An arginine in a loop of Immediate-early protein 2 marks the site considered here, meeting the starting binder through both packing and a hydrogen bond. Beside this loop lie strands that carry a hydrophobic patch and a glutamate. The binder is a miniprotein of 78 residues.

The target sequence, which may be a single domain of the protein, is: MTVFRVRRVVPLTAEETWRRATDWRGHAARMPLTALTAMAEGPVREGTLFTVRSALGPFGVDDPMEVVRWEPPRGGSTGRCRLEKRGRTVVGWAEIEVRSAPGPGAGPGAEVVWTEELRFLPLPRLLDGVTARVGRWIFGRALDGLLRENGPLRQNGPLRRDGLRRRGGRDG

The starting binder is: SPLDLRLGYAVQIEQGIPNLLRVSVPRELADELKRFLARNAVRPASDAPYRDKYYVYLFGNEAEVRRYIRVVEEFAAQ

All structures and changes in binding are computed, and none has been checked by experiment. Each round makes one mutation in the current lead, the best design up to that point.

## Round 1: Ala45→Leu

Ala45, in the binder's fourth strand, rests against target Gly87 and Arg88. If it becomes leucine, predicted binding goes down. The variant cannot be placed reliably on the target, so its contacts are unknown, but the loop may leave little room for a larger side chain.

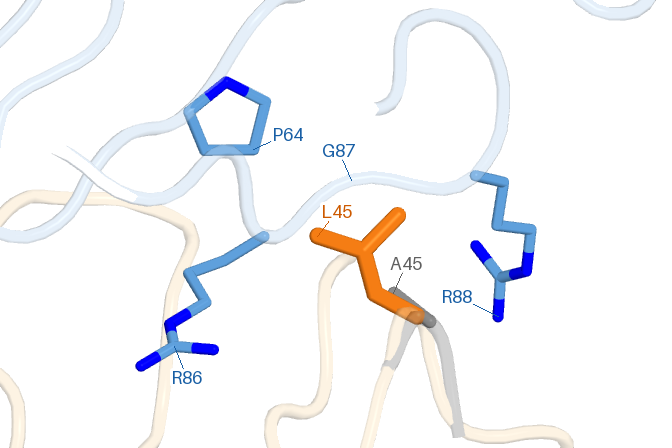
Ala45→Leu overlaid on the earlier design's pose, with the old side chain gray, the new one orange, and target Pro64, Arg86, Gly87 and Arg88 blue. These views use one predicted model apiece and draw its polar contacts as dashes; the discussion ignores those that don't recur across predictions.

## Round 2: Arg43→Gln

The binder's loop residue Arg43 makes a backbone hydrogen bond to target Arg88, bringing two positive charges close together. When glutamine is introduced, modelled binding is essentially unchanged, and arginine stays. Gln43 only grazes Arg88, so relief of the repulsion may be offset by loss of the hydrogen bond.

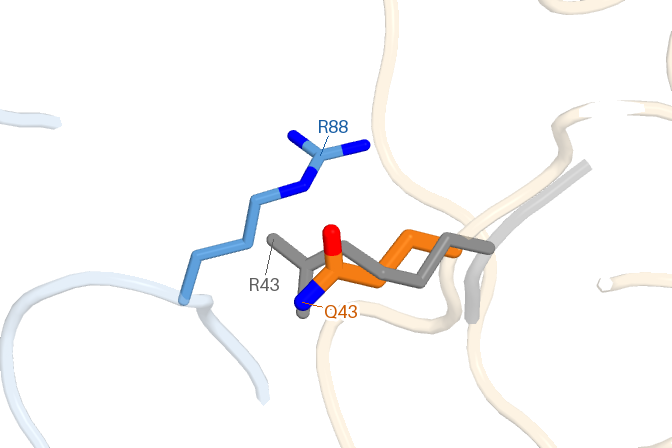
Arg43→Gln, shown with target Arg88.

## Round 3: Leu20→Tyr

Leu20, in the binder's third strand, lies against target Leu49. Swapping in tyrosine is expected to give a weaker binder. No trustworthy model of the complex emerges, though a rigid ring may be too bulky for this hydrophobic contact.

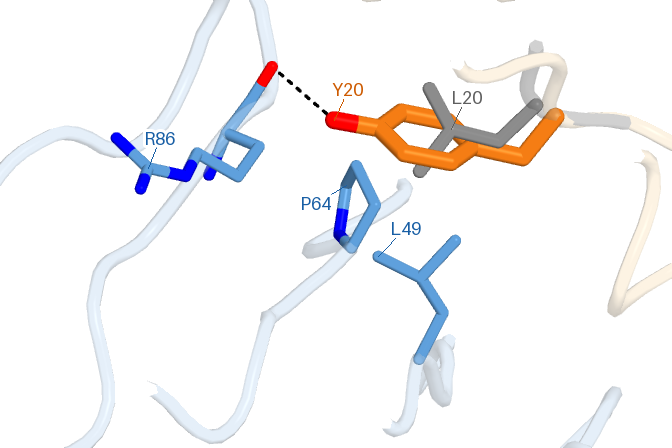
Leu20→Tyr, shown with target Leu49, Pro64 and Arg86.

## Round 4: Ala45→Arg

Arginine now replaces binder Ala45, which sits against target Gly87 and Arg88. This variant underperforms the current lead in predicted binding. Its placement is uncertain. Repulsion from the loop's arginines could contribute, but neutral leucine also fares poorly, making size the simpler explanation.

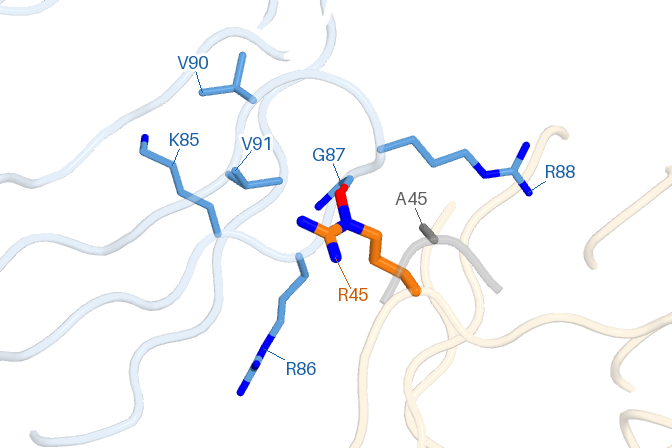
Ala45→Arg, shown with target residues including Lys85, Arg86, Gly87 and Arg88.

## Round 5: Gly16→Pro

Gly16, in a binder loop, makes only glancing contact with target Ala40 and Leu49. Proline leaves the binder's modelled hold tighter, and the variant becomes the current lead. Pro16 settles against target Leu49, while binder Leu20 gains contact with target Pro64 and binder Ile17 loses target Phe50. Proline probably helps by adding nonpolar surface and restricting a flexible backbone.

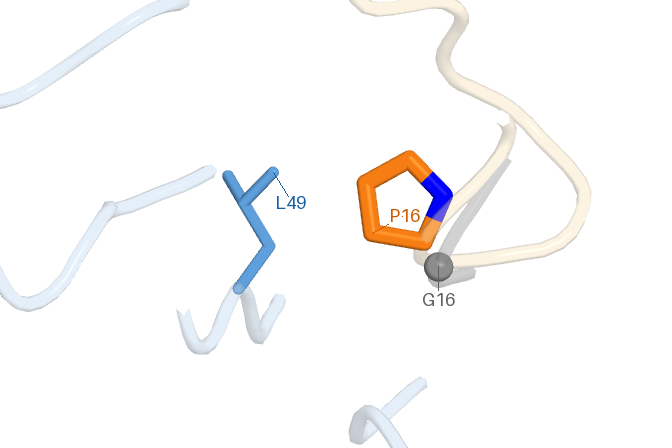
Gly16→Pro, shown with target Leu49.

## Round 6: Tyr55→Arg

Tyr55, in the binder's fifth strand, has no persistent contact with the target. Should the binder carry arginine here, its predicted affinity rises sharply, and the mutation is carried forward with Pro16. Arg55 forms a salt bridge with target Glu66, and another appears between binder Arg51 and target Glu46. The gain plausibly comes from a long, positive side chain reaching a carboxylate that tyrosine does not engage, perhaps aided by the second bridge.

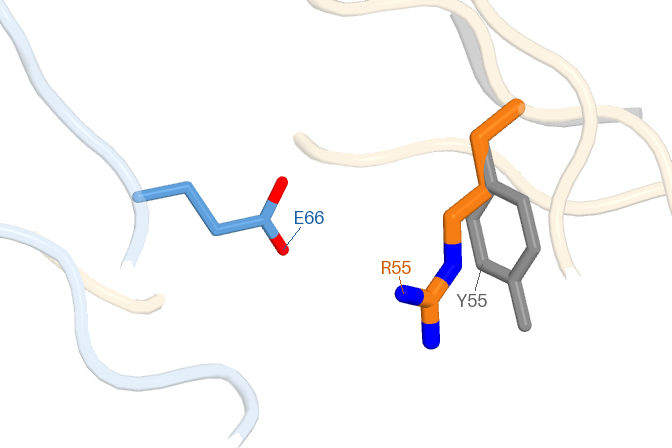
Tyr55→Arg, shown with target Glu66.

## Round 7: Arg43→Trp

Binder Arg43 still bonds through its backbone to the similarly charged target Arg88. If it becomes tryptophan, computed binding stays put, and the current lead is kept. Trp43 preserves the hydrogen bond, which suggests that the side chain matters little here.

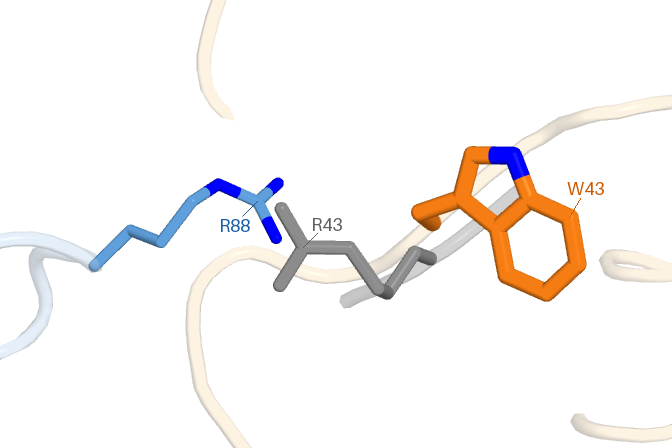
Arg43→Trp, shown with target Arg88.

## Round 8: Ala48→Met

Ala48, in the binder's fourth strand, just brushes target Arg86. When methionine is introduced, predicted binding is greatly weakened. Met48 does pack against Arg86, but binder Ser46 no longer does. Target Arg88 also loses its packing with binder Ala45 and the backbone hydrogen bond it has with binder Phe59 in the current lead. The longer side chain seems to win its own contact by displacing its neighbours from the loop.

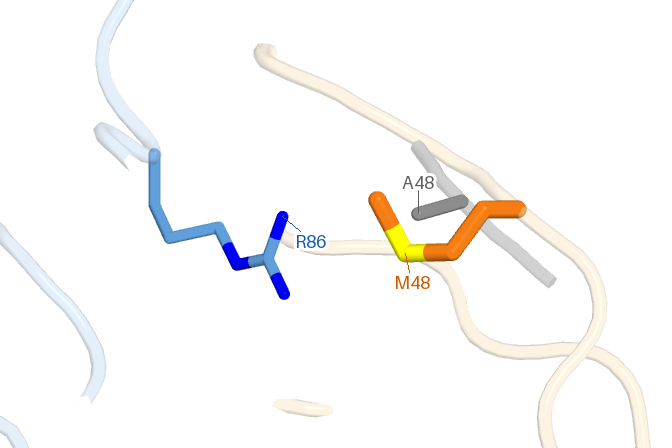
Ala48→Met, shown with target Arg86.

## Round 9: Leu20→Trp

Binder Leu20 now touches both Leu49 and Pro64 of the target. Swapping in tryptophan yields a weaker binder in the prediction. Trp20 keeps Pro64 but gives up Leu49, and binder Phe59 loses both its packing with target Pro64 and its backbone bond to target Arg88. Taken with the tyrosine result, this suggests that aromatic bulk fits poorly here.

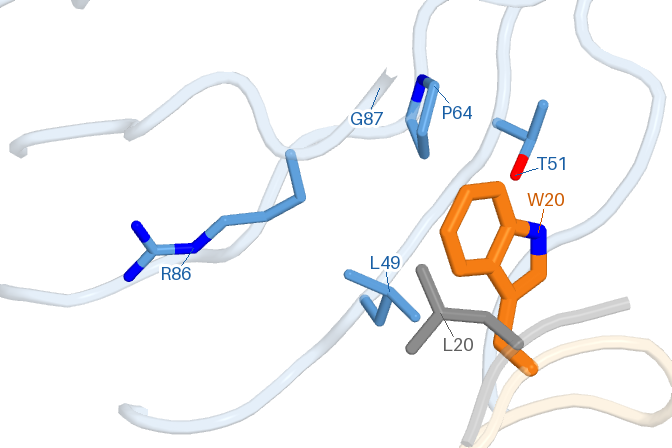
Leu20→Trp, shown with target residues including Leu49, Thr51 and Pro64.

## Round 10: Ala45→Tyr

Tyrosine takes the place of binder Ala45, next to target Gly87 and Arg88. The resulting binder falls far short of the current lead in computed binding. Tyr45 still touches both residues, yet binder Phe59 loses its contact with target Pro64 and its backbone bond to Arg88. Making room for the ring probably disturbs the adjoining interface.

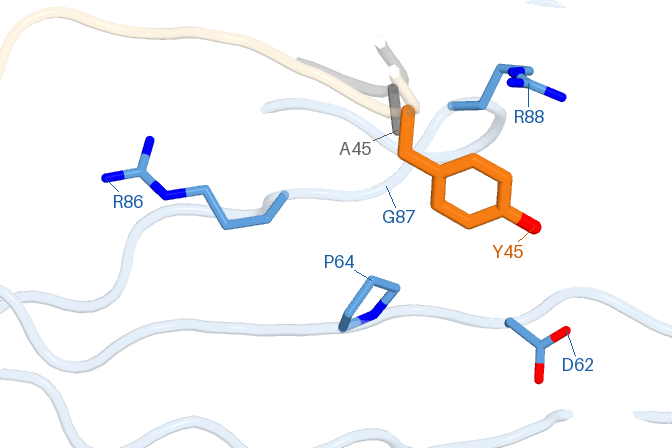
Ala45→Tyr, shown with target Asp62, Pro64, Arg86, Gly87 and Arg88.

## Round 11: Phe59→Gln

Phe59, in the binder's fifth strand, lies against target Asp62 and Pro64 and bonds through its backbone to target Arg88. Glutamine tightens the predicted hold and joins the current lead. Gln59 gives up the ring's packing, keeps the existing bond and adds a hydrogen bond to the backbone of Arg88. An amide may suit this polar edge better than a hydrophobic ring beside an aspartate.

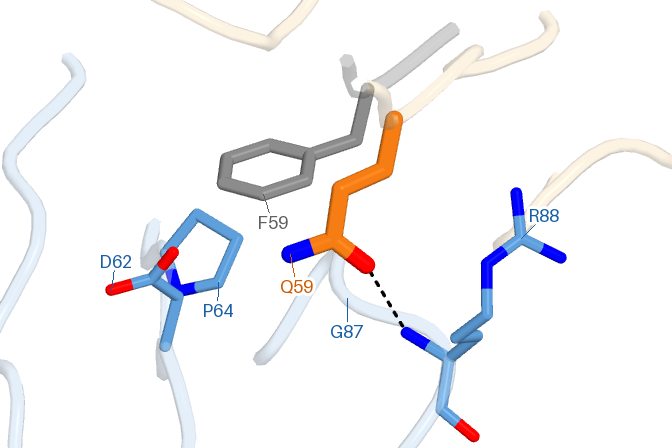
Phe59→Gln, shown with target Asp62, Pro64, Gly87 and Arg88.

## Round 12: Ile17→Leu

In the current lead, the binder's loop residue Ile17 covers target Ala38, Met39, Ala40, Leu49 and, once again, Phe50. Should the binder carry leucine instead, its expected affinity falls. Leu17 touches the same residues, but binder Leu20 loses target Pro64. The two side chains are isomers, so the difference probably lies in shape, with isoleucine's branch near the backbone seating this region better.

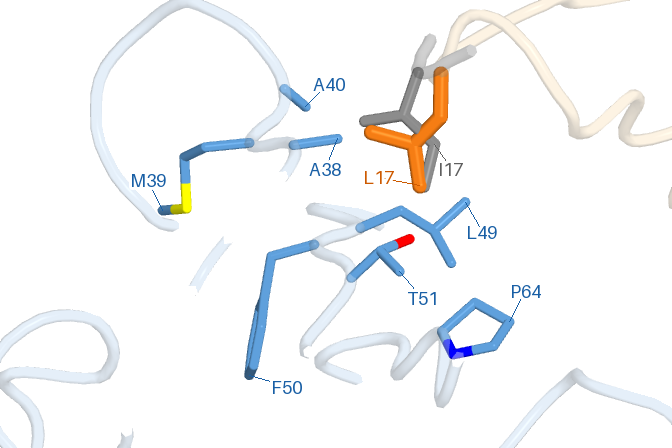
Ile17→Leu, shown with target residues including Ala38, Met39, Ala40, Leu49 and Phe50.

## Round 13: Val72→Leu

Val72, in the binder's second helix, makes no lasting contact with the target. If it becomes leucine, predicted binding stays about the same, and valine is retained. Leu72 is likewise off the interface, which probably explains the indifference to this conservative mutation.

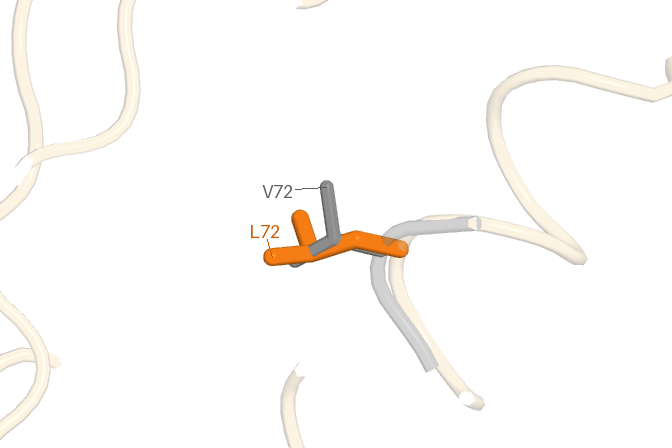
Val72→Leu, with no target residue near enough to be drawn.

## Round 14: Tyr50→Asn

Tyr50, in the binder's fourth strand, hydrogen-bonds to target Glu46 in the starting design but only skims it in the current lead. When asparagine is introduced, modelled binding is left essentially unchanged, and tyrosine stays. Asn50 has no stable target contact, and the salt bridge from binder Arg51 to Glu46 disappears. That bridge therefore seems to contribute little.

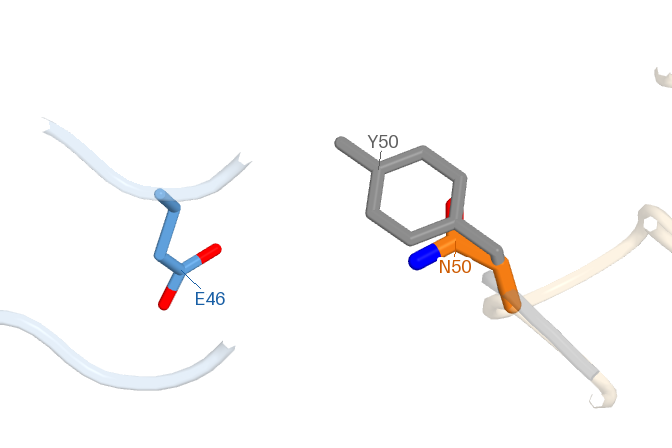
Tyr50→Asn, shown with target Glu46.

## Round 15: Ser46→Asn

Ser46, in the binder's fourth strand, rests on target Arg86 and hydrogen-bonds to its backbone. Swapping in asparagine is predicted to give an equally good binder, so serine remains. Asn46 also packs against Arg86 and hydrogen-bonds to it, suggesting that either compact polar residue can serve.

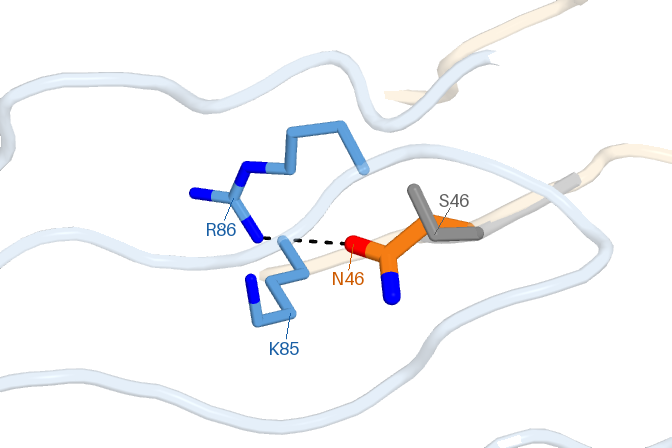
Ser46→Asn, shown with target Lys85 and Arg86.

## Round 16: Ala45→Lys

Lysine replaces binder Ala45 at its contact with target Gly87 and Arg88. This variant underperforms the current lead by a wide margin in predicted binding. Its position on the target cannot be modelled with confidence. Positive charge may add to the penalty, but bulk is what lysine shares with leucine, arginine and tyrosine, and crowding remains the likeliest cause.

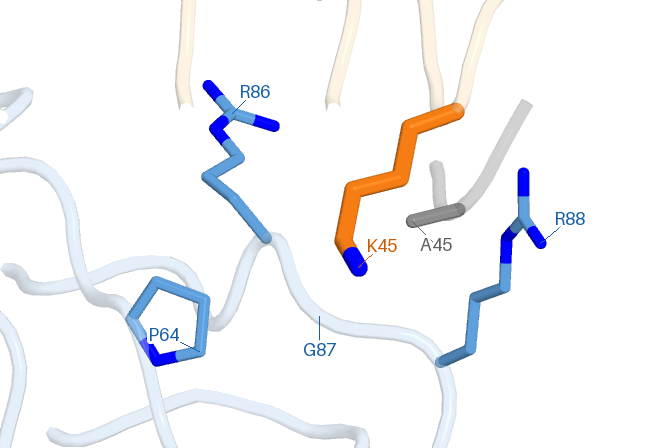
Ala45→Lys, shown with target Pro64, Arg86, Gly87 and Arg88.

## The best design and the target's preferences

The best design combines Gly16→Pro, Tyr55→Arg and Phe59→Gln. It is predicted to bind far better than the starting binder, and its interface is modelled with confidence.

Its sequence is: SPLDLRLGYAVQIEQPIPNLLRVSVPRELADELKRFLARNAVRPASDAPYRDKYRVYLQGNEAEVRRYIRVVEEFAAQ

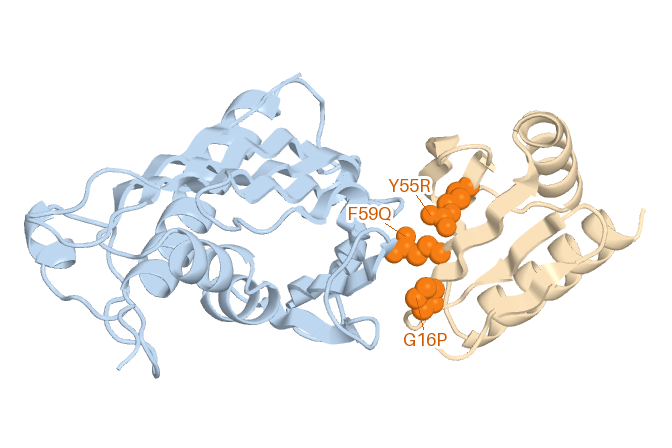
The whole final complex, with the target pale blue, the binder pale orange and the side chains that differ from the start as orange spheres.

At the hydrophobic patch around target Leu49, the predictions favor closely fitting aliphatic residues on the binder: Pro16, Ile17 and Leu20. Shape appears to matter, since aromatic rings at position 20 and even leucine at position 17 are disfavored.

At target Glu66, they favor positive charges and hydrogen-bond donors. Binder Arg22 and Arg55 form salt bridges and Tyr57 adds a hydrogen bond, although only position 55 is tested by mutation.

Along the target loop from Arg86 to Arg88, they favor a close approach with polar contacts: alanine at binder positions 45 and 48, serine or asparagine at 46, and glutamine at 59 to reach the target backbone. Binder positions 43, 50 and 72 tolerate the replacements tried. The main thing to avoid is added bulk at positions 45 and 48, where the largest predicted losses occur.